Engineer: The target is a bacterial SprT-like family protein, and the site spans one of its helices and the neighbouring strands and loops.

The target sequence is: MVFWSRPLDAQEQAFVRTHFGASLDALLPRMRLYLRRLGDTRRALSMNGGRIFMPRAFFMQSDPRQPLRLSHPQIAGIFAHELLHQWQRLQGMPVTRQAAWLQFKALCTRGDPYAYERCDDPRRMLQRFVHAQVEQQGQMWEDHVRACVAGQGDAAGALIAAHVRGT

The starting design, a 72-residue minibinder, is: MKLIDVDESDDSPEEANAAIFLMLSMQLRAALDDAPTSPDARRRARIYRAALVAHLRRHPGVFAEHIRRHQQ

Structure prediction before any mutation:
Amino acid sequence: MVFWSRPLDAQEQAFVRTHFGASLDALLPRMRLYLRRLGDTRRALSMNGGRIFMPRAFFMQSDPRQPLRLSHPQIAGIFAHELLHQWQRLQGMPVTRQAAWLQFKALCTRGDPYAYERCDDPRRMLQRFVHAQVEQQGQMWEDHVRACVAGQGDAAGALIAAHVRGT
Amino acid sequence: MKLIDVDESDDSPEEANAAIFLMLSMQLRAALDDAPTSPDARRRARIYRAALVAHLRRHPGVFAEHIRRHQQ
């Protein structure tokens, strides 16, 4: 293997089970973490087959052999975002094609491919999540998990989480 | 709920072409973000832009369904 990778450790697997329940179980044993070495190395990336590329700074001691810094709300949110892309693939969503279109459109329009409209109604927020495009859905999930790790979860996030977990 | 085998569904020529578009678009965005303060980033942006245009010319149908929506 030209690039080193590792499976998720026990704490990282517990993180997945906490936020996704059993919904990623089919993929969880095959998930691999890579150090992001190419392109914008400051950003995380999710690829097919459970492959997740993370910036060096997101690992403890900046060492990819160490656990991800998942007690840090921003890092936990970003990891959850990339995990949601794996969930989306299991749901049959066209993640790579839709993400490619969203990123390309954002370049052409100088827009934000992650942006979504917020509102106070938890059930309306759930409907927005269900109907969102893949990067907006990922951002909504990222914001929910970041809030949970920061101790600031809300009713909208709880409904979205129940949907993702399949409960 | 049926488990989807991600290895088979993600290896199509269309999926591979979309993955290349995705990577080039993200690399171009990263270079453009740094371009105001970095001559090297401006050079990379020119390279990535040319690569993206070339790839689009070789694979004009990759966004056909999205293009149809935007022509309404």

Analyst: Every structure and binding effect we discuss is computed, not measured. Each mutant is built on the running best and compared with it.

Engineer: Binder Glu15, in helix 2, has no assignable contacts, since the starting design lacks a reliable pose. Claim: the Glu15 to Lys mutant and the running best are predicted to bind about equally. True or false?

Analyst: False; the mutant is predicted to bind worse. It cannot be placed reliably either, so contacts don't explain the cost of this charge reversal.

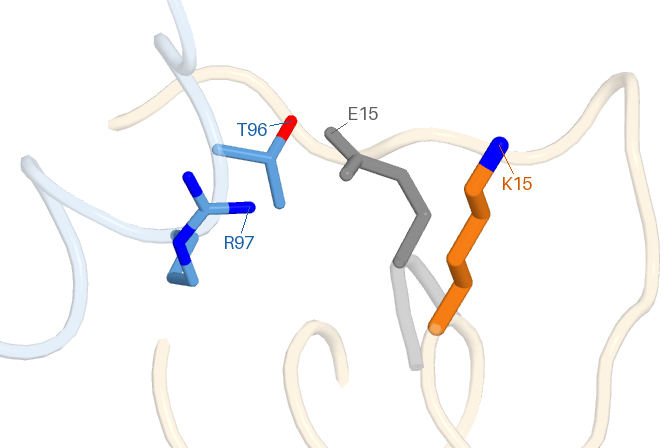
Glu15 to Lys with target Thr96 and Arg97, showing the old side chain gray, the new one orange and target residues blue. Only one of the repeated predictions is pictured each time, with dashes for its possible hydrogen bonds; the text goes by what most predictions agree on, which may be fewer bonds.

Engineer: Binder His66, in helix 4, also has no assignable partners. Would His66 to Glu hurt how this binder sticks?

Analyst: No, it's predicted to help. The binder now takes a definite pose, with Glu66 against target Gln98 and Trp101. Glutamate may fit well beside this helix, which carries basic residues. This becomes the running best.

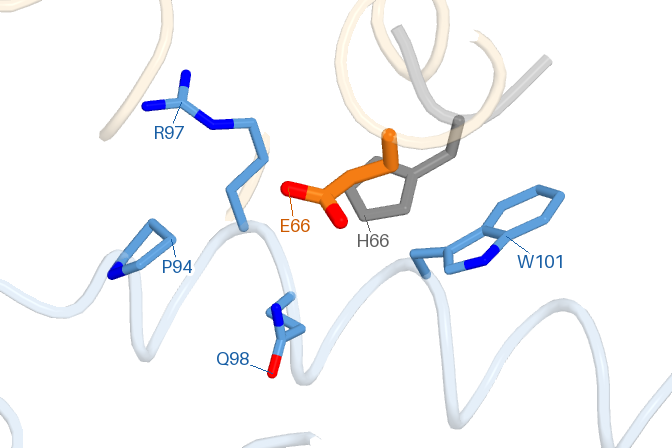
His66 to Glu, with target Pro94, Arg97, Gln98 and Trp101.

Engineer: Starting from that contact with target Gln98 and Trp101, tell me whether Glu66 to Trp gains or loses affinity.

Analyst: It loses a great deal of predicted affinity, and the pose becomes uncertain. Tryptophan's double ring may be too bulky here.

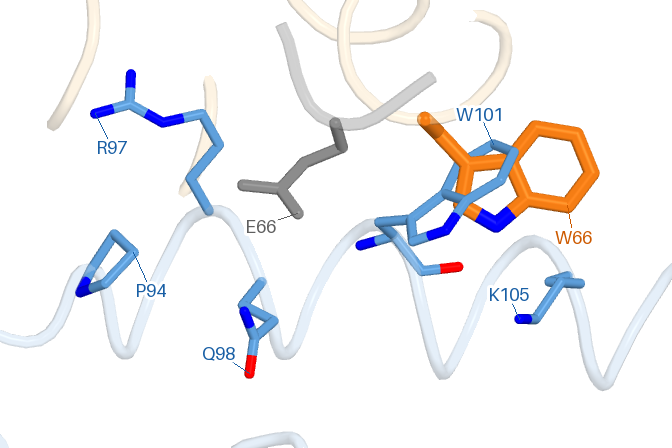
Glu66 to Trp laid onto the earlier pose, with target Arg97, Gln98, Trp101 and Lys105.

Engineer: Binder Met1, in a loop, has backbone hydrogen bonding to target His81 and His85. Does Met1 to Phe hurt binding?

Analyst: No, modelled binding is essentially unchanged. Phe1 holds no lasting contact, suggesting those bonds contribute little.

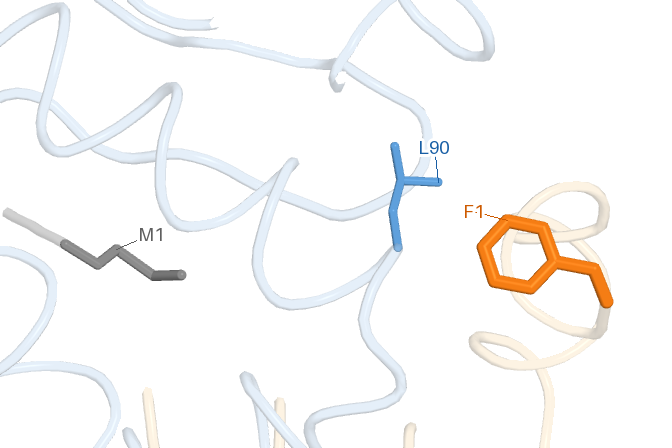
Met1 to Phe, with target Leu90 and the old binder laid onto the new pose.

Engineer: Met1 stays, then, beside the same target histidines. Predict the direction in which Met1 to Gln shifts affinity.

Analyst: Neither direction; predicted affinity is about the same. Gln1 finds no stable partner either. This terminus appears to tolerate aromatic and polar side chains alike.

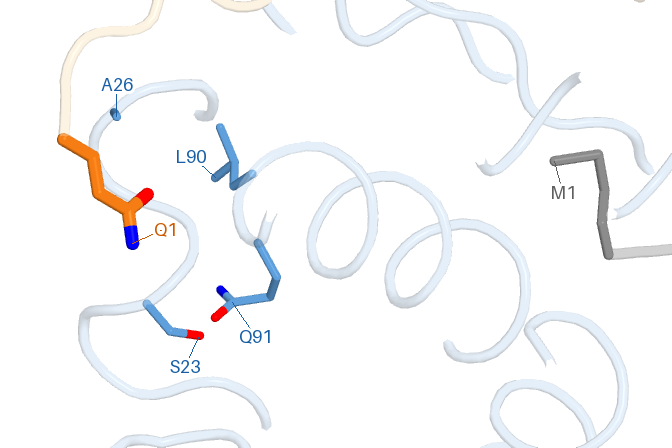
Met1 to Gln, with target Ser23, Ala26, Leu90 and Gln91 and the old binder laid onto the new pose.

Engineer: Binder His70, in helix 4, grazes target Lys105. Claim: the His70 to Glu mutant and the running best are predicted to bind about equally. True or false?

Analyst: False; the mutant is predicted to bind better. Glu70 forms a salt bridge with target Lys105, and both rests against and hydrogen-bonds to Trp101. A carboxylate plausibly suits the lysine's charge and the indole NH. Binder Asp11 also gains a hydrogen bond to target Asn48. Glu70 is carried forward.

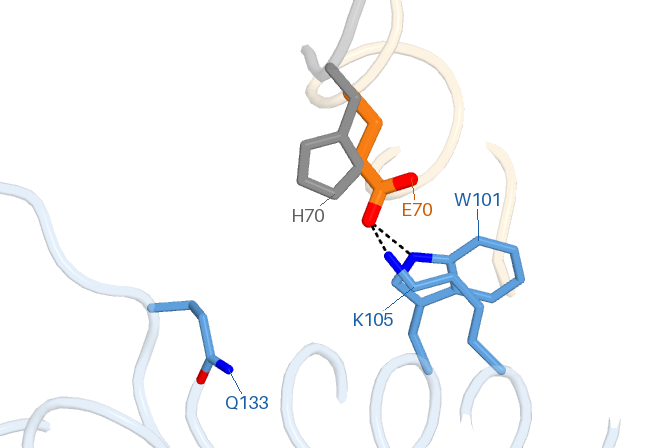
His70 to Glu, with target Trp101, Lys105 and Gln133.

Engineer: Binder Asp34, in helix 2, forms a salt bridge with target Arg42. Would Asp34 to Thr hurt how the binder sticks?

Analyst: No, no real effect is predicted, although Thr34 keeps no regular contact. Perhaps the bridge only just repays the cost of taking its charges out of water.

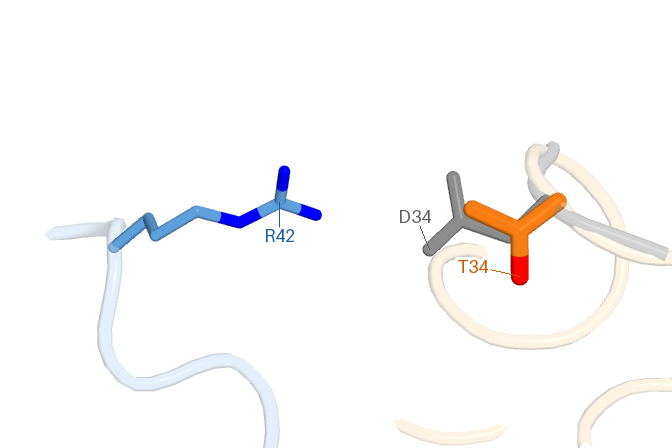
Asp34 to Thr, with target Arg42.

Engineer: Binder Lys2, in the opening loop, brushes target Leu38. Tell me whether Lys2 to Pro gains or loses affinity.

Analyst: Neither; computed affinity holds about level. The pose shifts and Pro2 has no consistent partner, again suggesting that this end matters little.

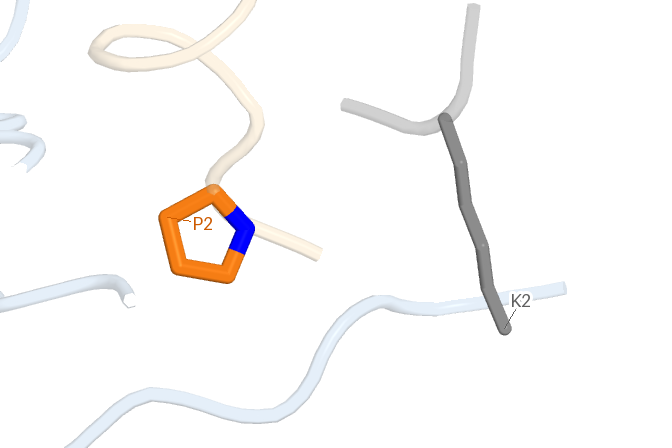
Lys2 to Pro, with the old binder laid onto the new pose and no target residue near enough to draw.

Engineer: Binder Ala19, in helix 2, lightly touches target Met47 and Thr96. Does Ala19 to Gly hurt binding?

Analyst: Yes, it hurts predicted binding. Gly19 keeps only the faint Thr96 contact, though binder Leu56 now meets target Phe104. Losing the methyl group probably removes some packing and makes the helix more flexible.

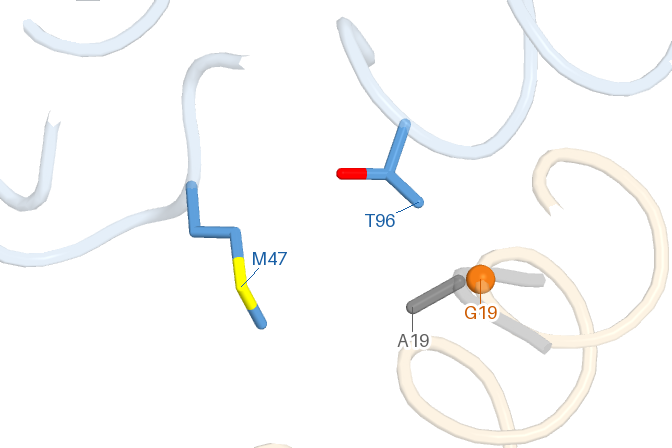
Ala19 to Gly, with target Met47 and Thr96.

Engineer: In binder helix 2, Arg29 lies against target Leu107, and Ala30 against target Asp40. Predict how Arg29 to Asp plus Ala30 to Ile shifts affinity.

Analyst: Downward; predicted affinity drops sharply, and no dependable pose remains. Aspartate lacks arginine's reach, and isoleucine may crowd the target loop, but neither mutation can be blamed alone.

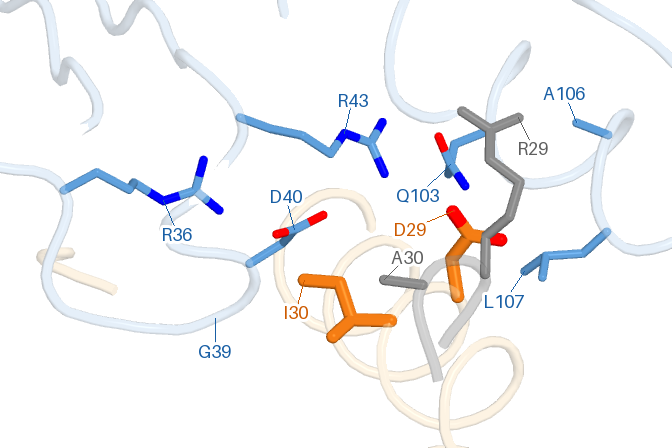
Arg29 to Asp and Ala30 to Ile, with target Asp40, Arg43, Gln103 and Leu107.

Engineer: Binder Gln27, in helix 2, rests on target Gly39. Claim: the Gln27 to Asn mutant and the running best are predicted to bind about equally. True or false?

Analyst: False; modelled binding improves. Asn27 keeps that contact and hydrogen-bonds to the backbone of target Asp40, so the shorter amide seems better matched to this loop. The pose shifts, bringing binder Met26 onto target Leu45 and taking binder Glu66 off target Gln98. Asn27 joins the running best.

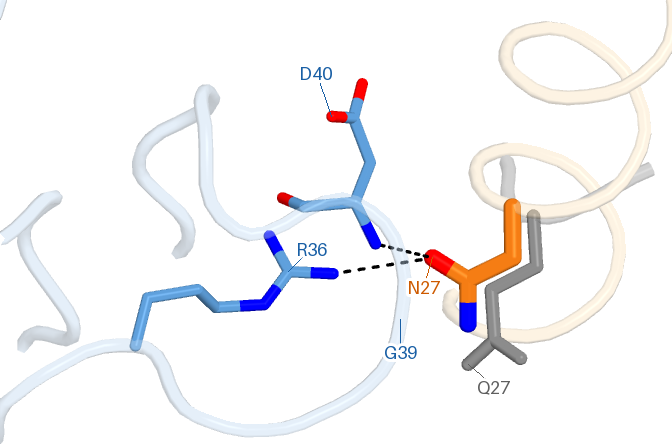
Gln27 to Asn, with target Arg36, Gly39 and Asp40.

Engineer: Binder Leu52, in helix 3, sits against target Phe104. Would Leu52 to Glu hurt how the binder sticks?

Analyst: Yes, it's predicted to hurt. Glu52 still meets Phe104, but a charge probably suits that nonpolar ring poorly. Among other shifts, binder Glu15 and Glu70 lose packing with target Asn48 and Lys105, respectively.

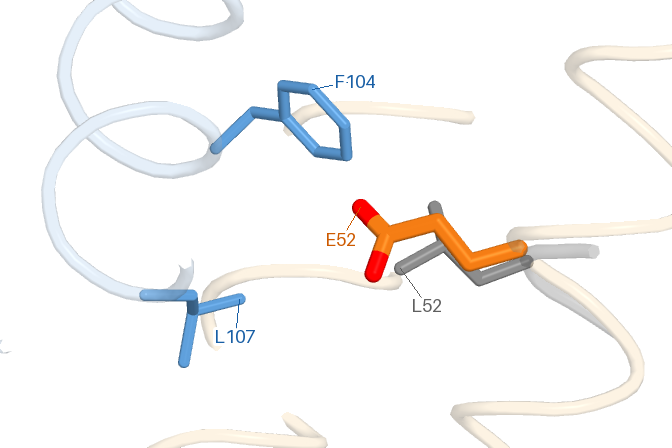
Leu52 to Glu, with target Phe104 and Leu107.

Engineer: Binder Asp34 pairs with target Arg42, while binder Glu70 bonds to target Trp101 and Lys105. Tell me whether Asp34 to Trp plus Glu70 to Tyr gains or loses affinity.

Analyst: It loses predicted affinity. The rings lie against the same partners, but the salt bridges and the Trp101 hydrogen bond disappear. Packing apparently cannot replace them, though each mutation's share is unresolved.

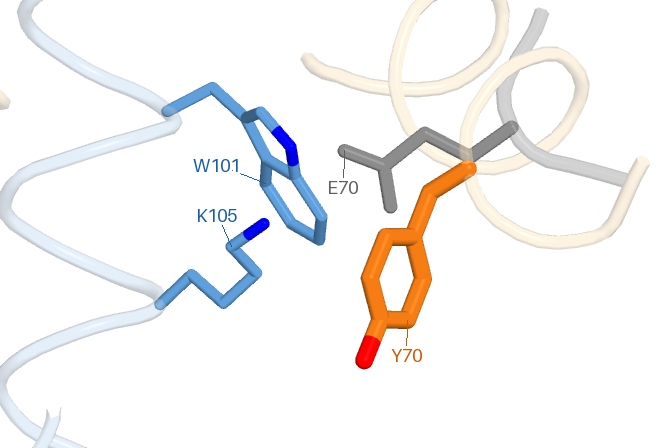
Glu70 to Tyr, with target Trp101 and Lys105.

Engineer: Binder Asn27 contacts target Gly39 and the Asp40 backbone. Binder Glu66 now lies along target Arg97 and Trp101, forming a salt bridge with the arginine. Does Asn27 to Asp plus Glu66 to Lys hurt binding?

Analyst: Yes, predicted binding suffers badly. Asp27 keeps its contacts and pairs with target Arg36, but sits near the negative Asp40. Lys66 retains only Trp101, and binder Phe63 comes off target Phe104. Charge repulsion at either position could contribute.

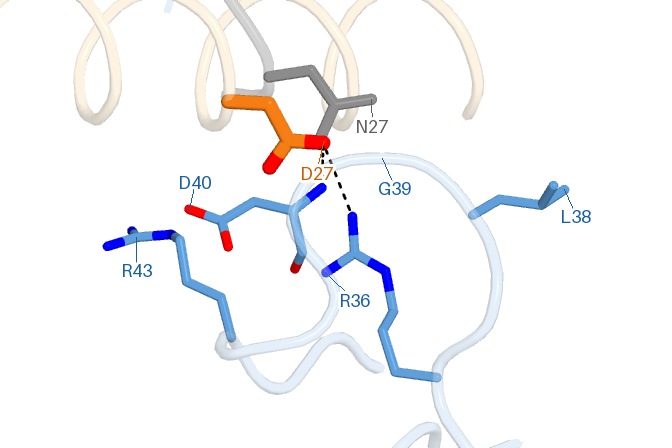
Asn27 to Asp, with target Arg36, Gly39, Asp40 and Arg43.

Engineer: With Glu66 still against target Arg97 and Trp101, predict the direction in which Glu66 to Phe shifts affinity.

Analyst: Neither direction; expected affinity is about unchanged. Phe66 covers target Arg97, Gln98 and Trp101 without a salt bridge, and binder Asp11 loses its bridge to target Arg51. A ring smaller than tryptophan's may compensate through packing, although the surrounding design has also changed since that mutant. Glu66 stays.

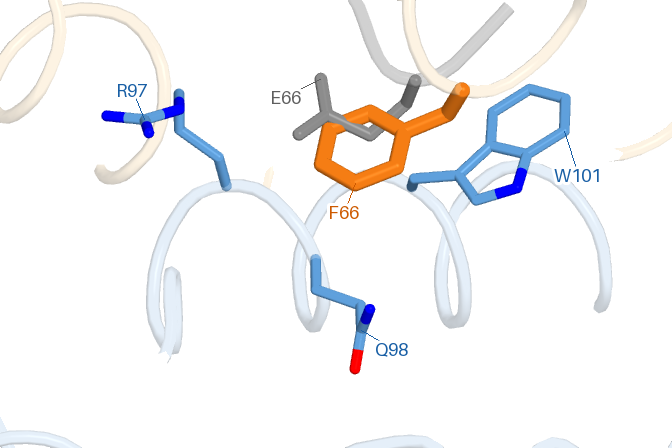
Glu66 to Phe, with target Arg97, Gln98 and Trp101.

Engineer: Binder Leu22, in helix 2, nestles among target Leu45, Ala99, Ala100 and Gln103. Binder Tyr48, in helix 3, skims target Gly39. Claim: Leu22 to Tyr plus Tyr48 to Glu leaves predicted binding about equal. True or false?

Analyst: False; the mutant is predicted to bind worse. Tyr22 loses Leu45 and Glu48 has no persistent contact, though binder Phe21 reaches target Phe104. Tyrosine may fit less snugly, or Glu48 may unsettle the binder; the effects can't be separated.

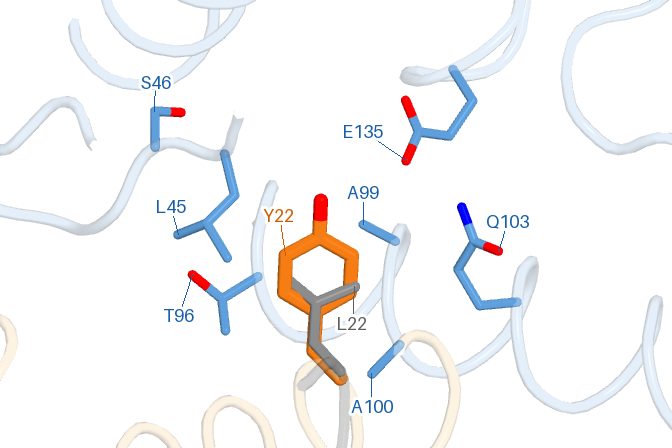
Leu22 to Tyr, with target Leu45, Ala99, Ala100 and Gln103.

Engineer: In binder helix 2, Phe21 only just reaches target Ala100, as Met23 does target Leu45. Would Phe21 to Ala plus Met23 to Ile hurt how the binder sticks?

Analyst: No, it's expected to help. Ala21 remains marginal, while Ile23 settles against Leu45 as binder Met26 leaves it. Binder Arg29 hydrogen-bonds to target Gln103, and binder Glu65 and Glu66 gain packing with target Arg97 and Gln98, respectively. Branched isoleucine may fit that nonpolar spot better, but the credit belongs to the pair. Both are kept.

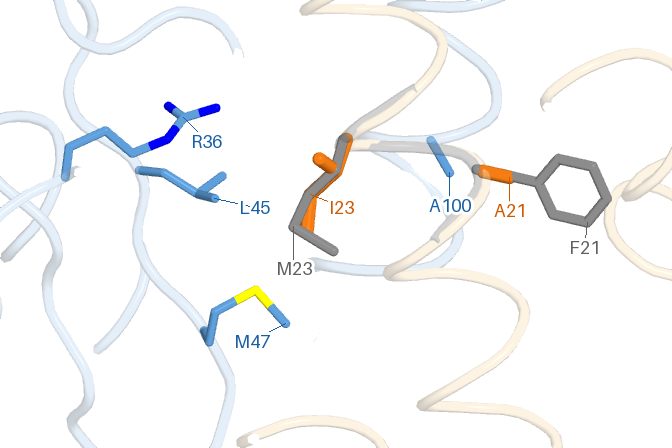
Met23 to Ile and Phe21 to Ala, with target Arg36, Leu45, Met47 and Ala100.

Engineer: Which design ranks best overall?

Analyst: That one, combining Ala21, Ile23, Asn27, Glu66 and Glu70. It is predicted to bind far better than the start, with a confidently modelled interface.

Its sequence is: MKLIDVDESDDSPEEANAAIALILSMNLRAALDDAPTSPDARRRARIYRAALVAHLRRHPGVFAEEIRREQQ

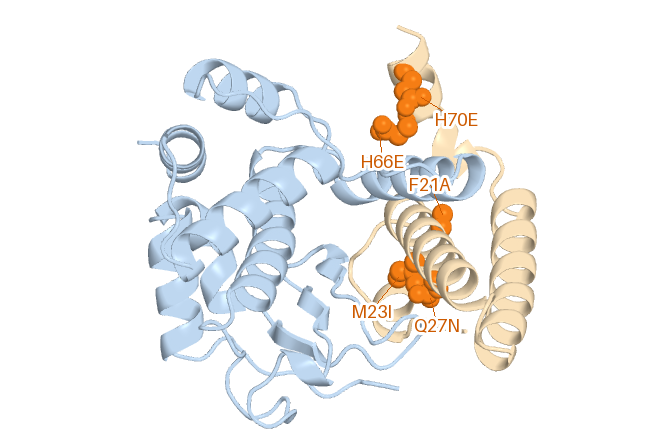
The final complex, with the target pale blue, the binder pale orange and side chains differing from the start as orange spheres.

Engineer: What does this target want from a binder?

Analyst: The predictions favor acidic residues on binder helix 4: Glu66 facing target Arg97, and Glu70 facing target Trp101 and Lys105. Phenylalanine also serves at 66. They favor nonpolar cover for target Phe104, supplied by binder Leu52, Leu56 and Phe63.

Along binder helix 2, they favor Ala19 against target Met47, Leu22 against the target helix, and Ile23 against target Leu45, accompanied by Ala21. Position 27 does best with a short, neutral amide that reaches the backbone of target Asp40. Binder positions 1 and 2 look permissive, and 34 accepts threonine.

The predictions argue against lysine at binder position 15, glycine at 19, glutamate at 52 and tryptophan at 66. They also disfavor Asp29 with Ile30, Trp34 with Tyr70, Asp27 with Lys66, and Tyr22 with Glu48, each judged only as a pair.